Student: The target is a YCII-related domain-containing protein from the Terrabacteria group: MAKYAFLFIDDGVDYQGAPTPEQQKVYADIFKWFETNGGRIVDGGAELQPTRTATTIRHPNGKATVMDGPFIEAKESVGGYTIFELPDREAAIALAKTWPGHAVEVRSLVEQRDDQNVPADLARR

The starting design is a 71-residue minibinder: SRLAERYRRIFWASYRFIRLFNGKMSLDELKEKLRSDDEDERVYAFMRFGDLYGDDDELFEEALRIYLSKR

The two are predicted to dock like this:
């Protein structure tokens, strides 16, 4: 068993008004997807506000700079996330292929190992 | 109930990624749509119900009973 972050990707389209029947079907399929797979969730995650609300802070040469906007300008963006516990990478990919939304990026979580012969200064990275 | 608690977690996990529009929809209209012959309409109606009335435990459990009776 390992933990996988599912980073749900928005398509960058600004939807207005009531959802169309086709959009409602996608939303229903998303609920059913969580209904089917909810037992594997270990962290339900969160929804993020749009990238236009983001602020990016960078530390070139140890001094903070503050910029309005996301760290990268792109049409797509991470809109939310959920953490699943799954047997392996193949299981995570298989689950992700069933996602009815626009897109999802799957990334395994780093597992901290205290039993390694890792010097204390390296274990803190 | 335990089943209602499970469905609250499912609702909140899915809710974050779903756009809902609850404009001019009454409680009676939502209950009618929860009984629709169209599964996608029932599911979407349950999500709208959770958004509008989810804080009311008795109403949420009633909606869940209706939703599951047709599932």
């Amino acid at each position: 068993m390992a933990k996988y972050a599912f980073l749900f990707i928005d398509d960058g389209v600004d939807y207005q008004g009531a959802p169309t029947p086709e959009q409602q079907k996608v939303y229903a399929d998303i609920f059913k997807w969580f209904e089917t797979n909810g037992g594997r969730i270990v962290d339900g995650g969160a929804e993020l506000q749009p990238t236009r609300t983001a602020t990016t802070i960078r530390h070139p040469n140890g001094k903070a700079t503050v910029m309005d906007g996301p760290f990268i300008e792109a049409k797509e963006s991470v809109g939310g996330y959920t953490i699943f516990e799954l047997p392996d990478r193949e299981a995570a990919i298989a689950l992700a292929k069933t996602w009815p939304g626009h897109a999802v990026e799957v990334r395994s979580l780093v597992e901290q190992r205290d039993d390694q012969n890792v010097p204390a200064d390296l274990a803190r990275r | 109930s335990r089943l209602a608690e499970r469905y609250r977690r499912i609702f909140w996990a899915s809710y974050r990624f779903i756009r809902l529009f609850n404009g001019k929809m009454s409680l009676d209209e939502l209950k009618e749509k929860l009984r629709s012959d169209d599964e996608d309409e029932r599911v979407y109606a349950f999500m709208r119900f959770g958004d509008l009335y989810g804080d009311d435990d008795e109403l949420f459990e009633e909606a869940l009973r209706i939703y599951l009776s047709k599932r």

Where does it sit?

Tutor: Mainly along a target helix bearing aromatic Y27, F31 and F34 and charged K32 and E35, reaching over to target F8, E47 and W99. The structures and binding changes are all computed predictions, not measurements. Each variant mutates the baseline, the best binder so far.

Student: Do F17->S and I18->W make it a weaker binder?

Tutor: Yes, far weaker in the prediction. Binder F17 rests against target F8, F34 and W99, and binder I18 against target Y27, I30 and F31. The variant has no reliable placement; perhaps serine leaves a hydrophobic gap while tryptophan crowds its neighbours.

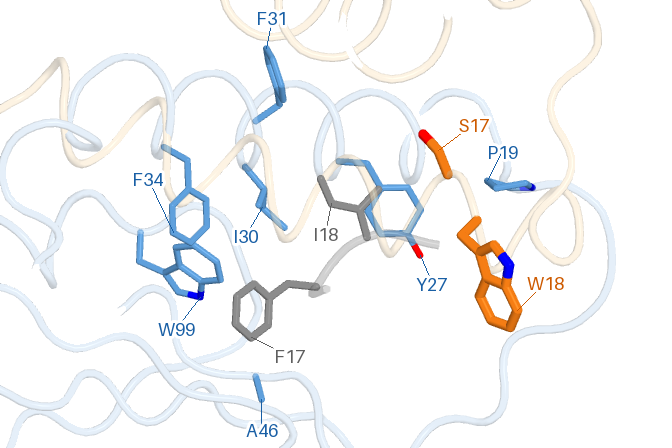
F17->S and I18->W overlaid on the baseline pose near target Y27, F34 and W99, with old side chains gray, new ones orange and target residues blue. Here and below, any dashes link polar atoms that lie close in one sampled model; the description keeps to bonds found in a majority of the models.

Student: Are R16->V, F17->Y, F46->E and R71->Y likely to hurt?

Tutor: Yes, predicted binding suffers badly, and the pose is uncertain. Putting a charge where binder F46 meets target F31 may be costly, as may removing binder R71's salt bridge to target E35.

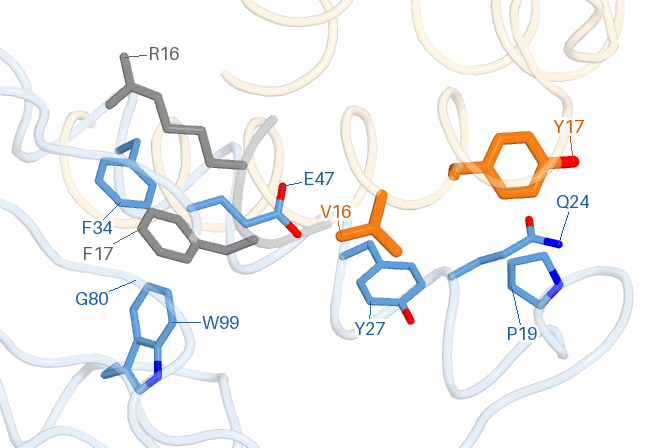
R16->V and F17->Y overlaid on the baseline pose near target F34, E47 and W99.

Student: What would you anticipate from F11->W and R19->Q?

Tutor: Essentially no predicted change. Either ring at binder position 11 only grazes target F31. Glutamine loses arginine's packing against target Y15 but keeps the hydrogen bond to target G17's backbone, so the charge seems dispensable.

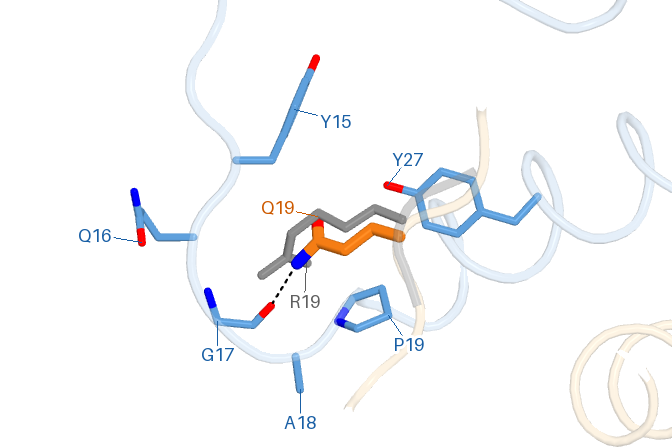
R19->Q near target Y15, G17 and Y27.

Student: Is the variant with Y7->R, R16->E, I18->T and R71->G an improvement?

Tutor: No, a large predicted regression, with no dependable pose. It replaces binder Y7 and R71, both partners of target E35, and may put a repelling negative charge beside target E47.

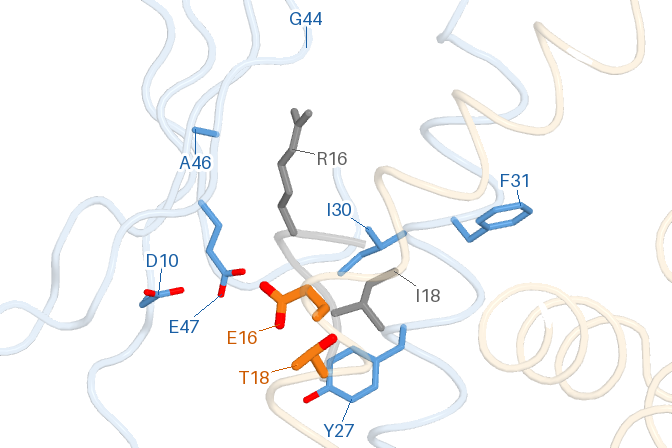
R16->E and I18->T overlaid on the baseline pose near target Y27, F31 and E47.

Student: Does F46->I alone weaken binding?

Tutor: Yes, modelled binding is much weaker. Isoleucine still touches target F31, but binder Y44 loses contact with target Y27. A branched side chain apparently cannot replace the broad, flat ring here.

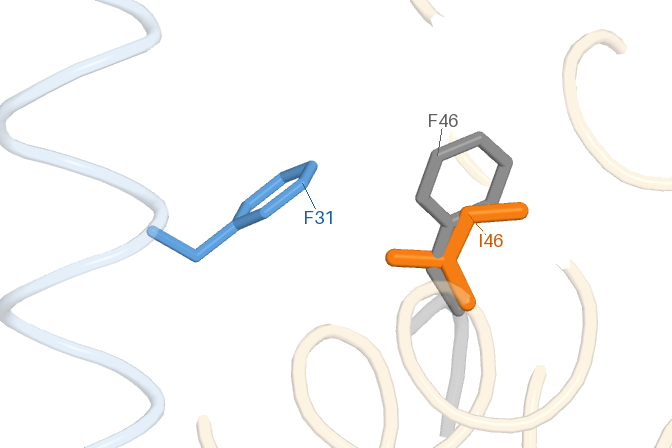
F46->I beside target F31.

Student: Would F17->L, I18->M, R19->N and V43->W harm the interaction?

Tutor: Yes, severe harm is expected. Leucine and methionine keep their predecessors' partners, and asparagine bonds to the backbone of target Y15 instead of G17. Tryptophan trades target K32 for Y27, and binder D40 loses its salt bridge to that lysine. Crowding is possible, but no mutation is isolated.

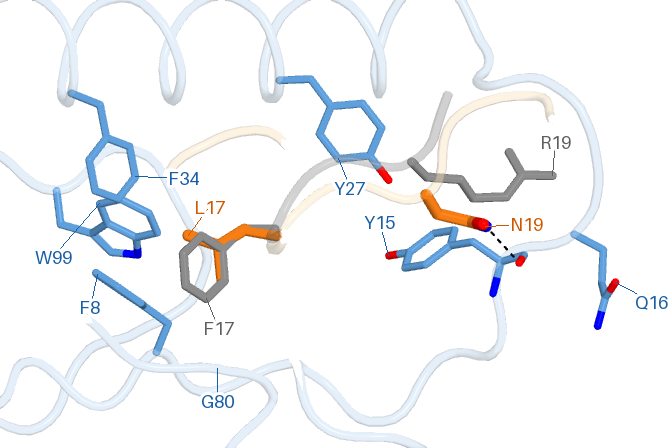
F17->L and R19->N near target F8, Y15, F34 and W99.

Student: What outcome would you expect from L20->P, N22->E, D40->S and V43->T?

Tutor: A predicted improvement, so all four enter the baseline. Binder positions 20 and 22 make no lasting target contact before or after. Serine gives up salt bridges to target K25 and K32, still touching the former, but removes a negative charge near target D29, which may relieve repulsion. Threonine stays against target A28 and F31, while binder R16 gains hydrogen bonds to target T82 and the Y81 backbone. The credit cannot be divided.

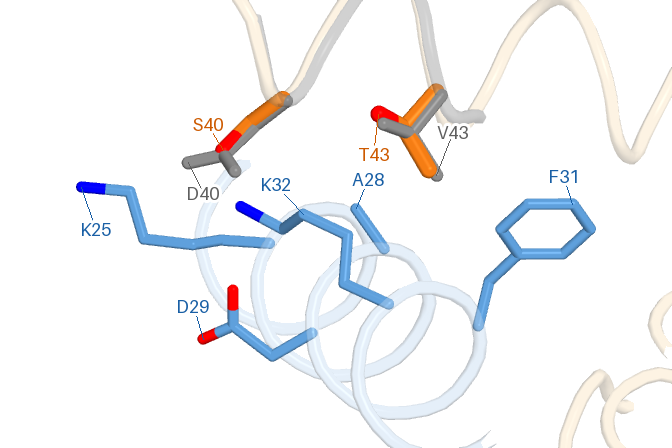
D40->S and V43->T near target K25, A28, D29 and K32.

Student: Do R6->E, R16->T, F17->W and F46->Y improve on that?

Tutor: No, computed binding falls sharply. The new rings keep the old partners, and binder R6 only brushes target E35 to begin with. Threonine, however, loses arginine's hydrogen bonds to target T82 and the backbone of target G44, A46 and Y81, a plausible contributor.

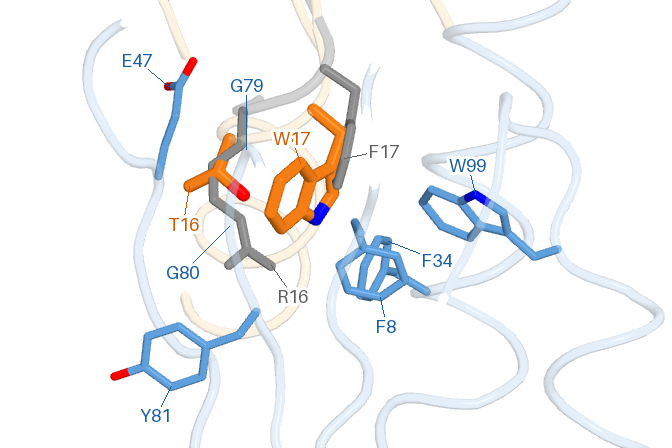
F17->W and R16->T near target F34, E47, Y81 and W99.

Student: Do Y7->Q, S14->V, R16->I and I18->L make a weaker binder?

Tutor: Yes, far weaker by prediction, with no trustworthy pose. Isoleucine cannot supply arginine's side-chain hydrogen bonds, and glutamine lacks the ring that binder Y7 lays against target F31. Either could matter.

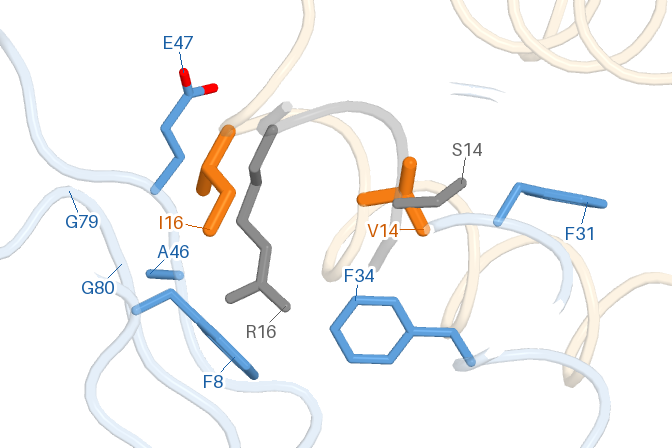
R16->I and S14->V near target F31, F34 and E47.

Student: Is L68->I likely to hurt?

Tutor: No, predicted binding stays about level. Neither side chain consistently touches the target, and the baseline keeps leucine.

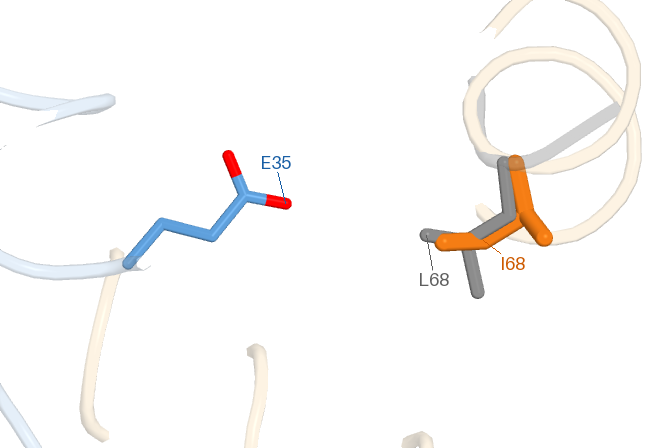
L68->I with target E35.

Student: What would you anticipate from R16->N, R19->I, Y44->G and L68->Q?

Tutor: A steep predicted decline, leaving the placement unresolved. Both arginines hydrogen-bond to the target in the baseline. Glycine also removes the ring lying against target Q24 and Y27, and may loosen its own helix.

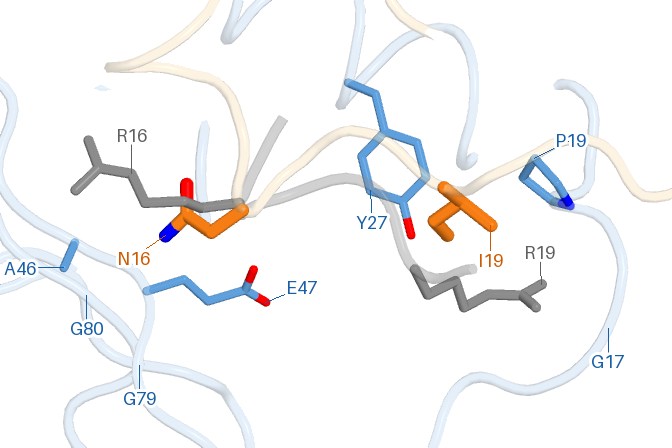
R16->N and R19->I near target G17, Y27 and E47.

Student: Does T43->D represent an improvement?

Tutor: No, a modelled regression. Aspartate keeps contact with target A28 but loses F31, and binder S40 and Y67 lose their links to target K25 and E35. A carboxylate probably suits this aromatic neighbourhood less than threonine's methyl group does.

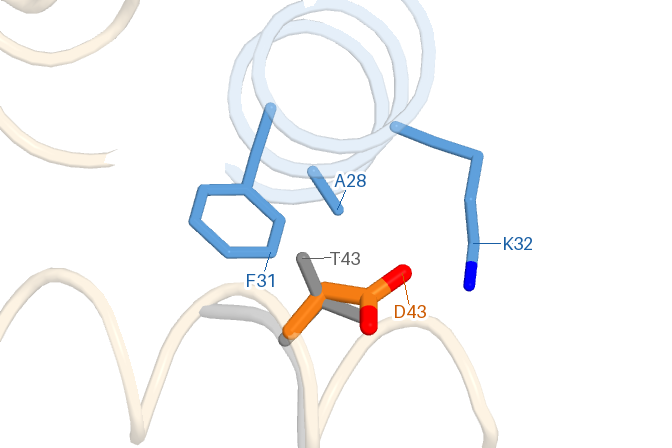
T43->D near target A28, F31 and K32.

Student: Does R16->Q alone weaken binding?

Tutor: Yes, it is predicted to. Glutamine still touches target E47 and bonds to the Y81 backbone, but loses the bonds to target G44, A46 and T82. Arginine's reach and multiple donors seem to matter.

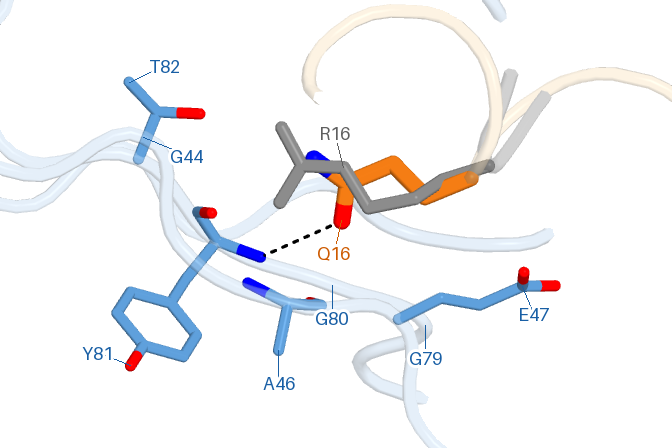
R16->Q near target G44, A46, Y81 and T82.

Student: Would I10->R, S14->L, R19->Q and M47->V hurt the interaction?

Tutor: Yes, heavily in the prediction, and the binder shifts. Binder position 10 leaves target F31, F34 and E35 for G38, leucine meets target F34 instead of I30 and F31, and valine loses target Y27. Glutamine only skims that tyrosine, but since it is tolerated in an earlier variant, disturbed hydrophobic packing is the likelier cause.

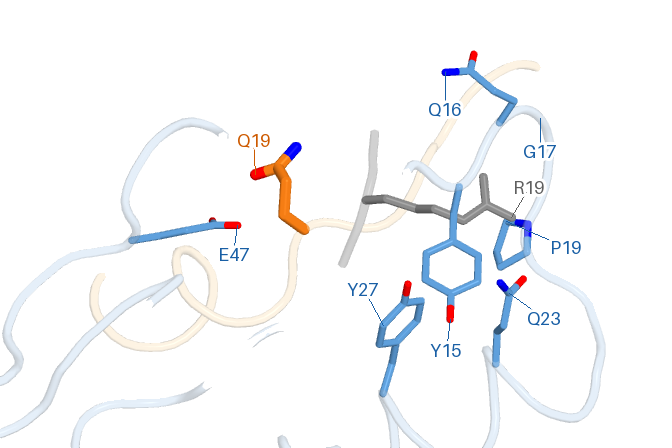
R19->Q near target Y15, G17 and Y27.

Student: What would you expect from F11->G, F17->D, S40->D and R71->Q?

Tutor: A large drop in computed binding, again with a displaced pose. Binder position 17 leaves its hydrophobic pocket, where a charge would be costly to bury. Binder D40 regains a salt bridge to target K32 but sits near D29 again, and glutamine loses the bridge to target E35.

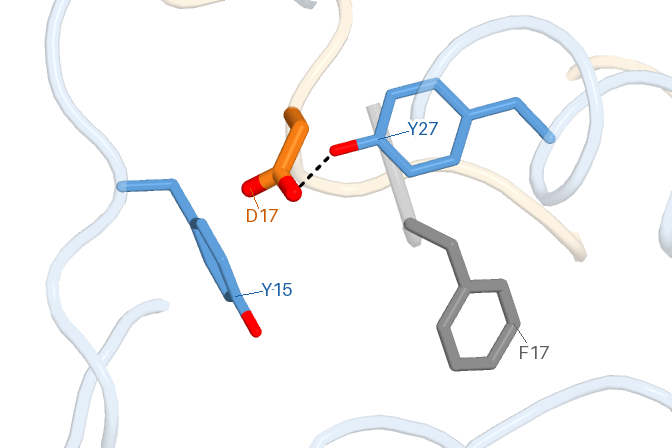
F17->D near target Y15 and Y27, with the old binder overlaid on the new pose.

Student: Is L68->M an improvement?

Tutor: No, predicted binding is neither better nor worse, so leucine stays. Methionine likewise has no steady target partner, and a new bond from binder R19 to target Y15's backbone brings no evident benefit.

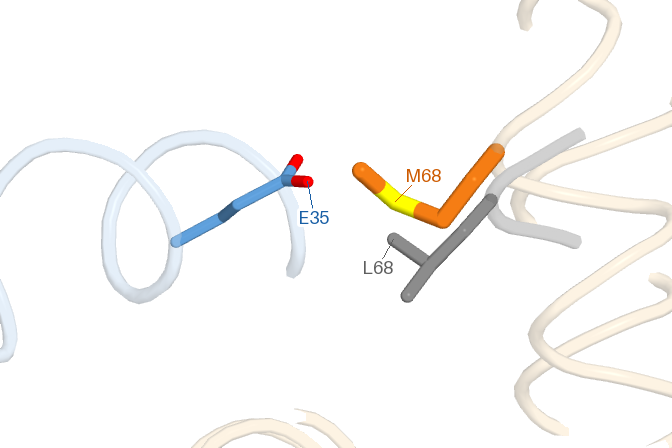
L68->M with target E35.

Student: Does A13->L make a weaker binder?

Tutor: No, a stronger one by prediction, and it joins the baseline. Alanine touches only target F34, whereas leucine also reaches target I41 and G44, probably covering hydrophobic surface that a methyl group leaves open.

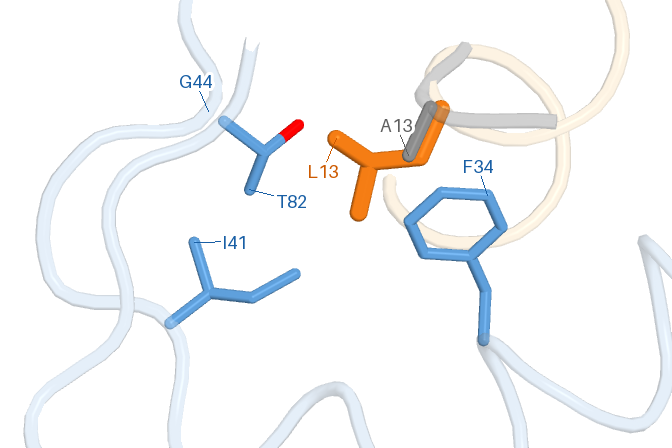
A13->L near target F34, I41 and G44.

Student: Is L64->A likely to hurt?

Tutor: Yes, it is expected to. Neither residue steadily contacts the target, so direct contacts don't explain it. Binder R16 loses its bond to target T82, and binder S14 its contact with target I30; perhaps leucine supports the binder's own fold.

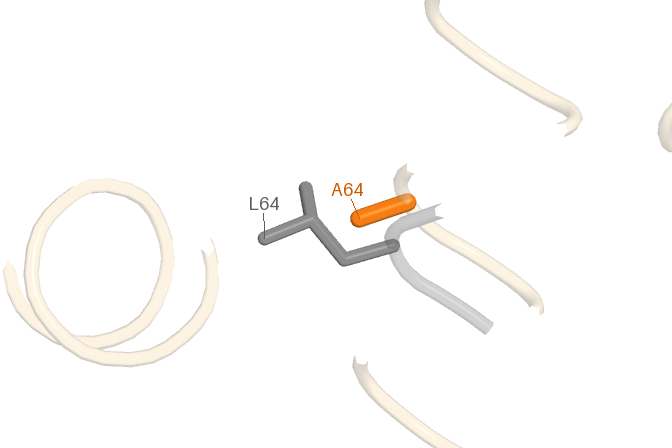
L64->A, with no target residue close enough to draw.

Student: What would you anticipate from I18->Y and E39->S?

Tutor: An improvement in predicted binding, and both are kept. Tyrosine lies against target Y27 as isoleucine does, possibly with a better ring-to-ring fit. Serine replaces a salt bridge to target K32 with a hydrogen bond. Either mutation could be responsible.

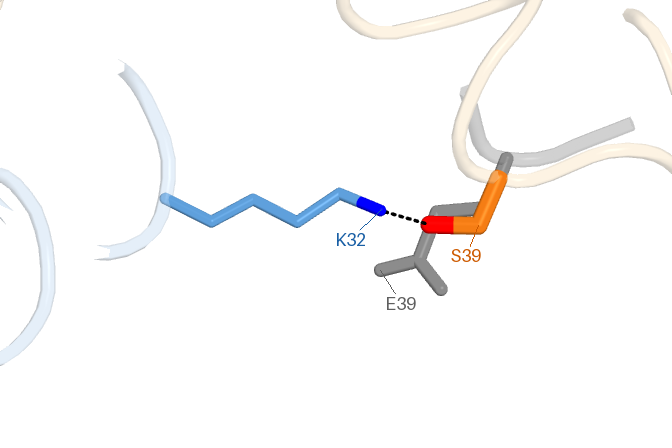
E39->S beside target K32.

Student: Which design is best overall?

Tutor: The one carrying A13->L, I18->Y, L20->P, N22->E, E39->S, D40->S and V43->T. Its interface is confidently modelled, and its predicted binding is far better than the starting design's: SRLAERYRRIFWLSYRFYRPFEGKMSLDELKEKLRSDDSSERTYAFMRFGDLYGDDDELFEEALRIYLSKR

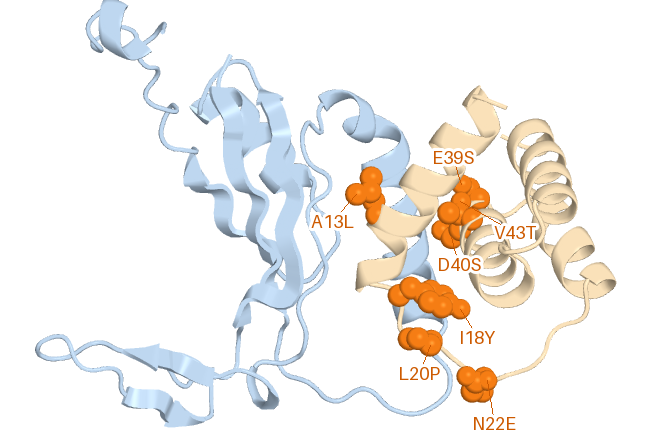
The final complex, with the target pale blue, the binder pale orange and side chains that differ from the start as orange spheres.

Student: So what does this target want from a binder?

Tutor: The predictions favor hydrophobic cover for its aromatic patch: binder F17 against target F8, F34 and W99, binder L13 reaching target I41, and binder Y7, I10, F46 and M47 around target F31. Binder Y18 and Y44 add rings against target Y27. Single mutations support leucine over alanine at binder position 13 and phenylalanine over isoleucine at 46.

Around that patch, they favor binder R16 bonding to target T82 and nearby backbone, and binder Y7, Y67 and R71 as polar partners of target E35. Small, neutral, polar residues suit binder positions 39, 40 and 43, though those gains come from combined mutations. Avoid aspartate at binder position 43, glutamine at 16, alanine at 64 and, more tentatively, charges at 10, 17 or 46.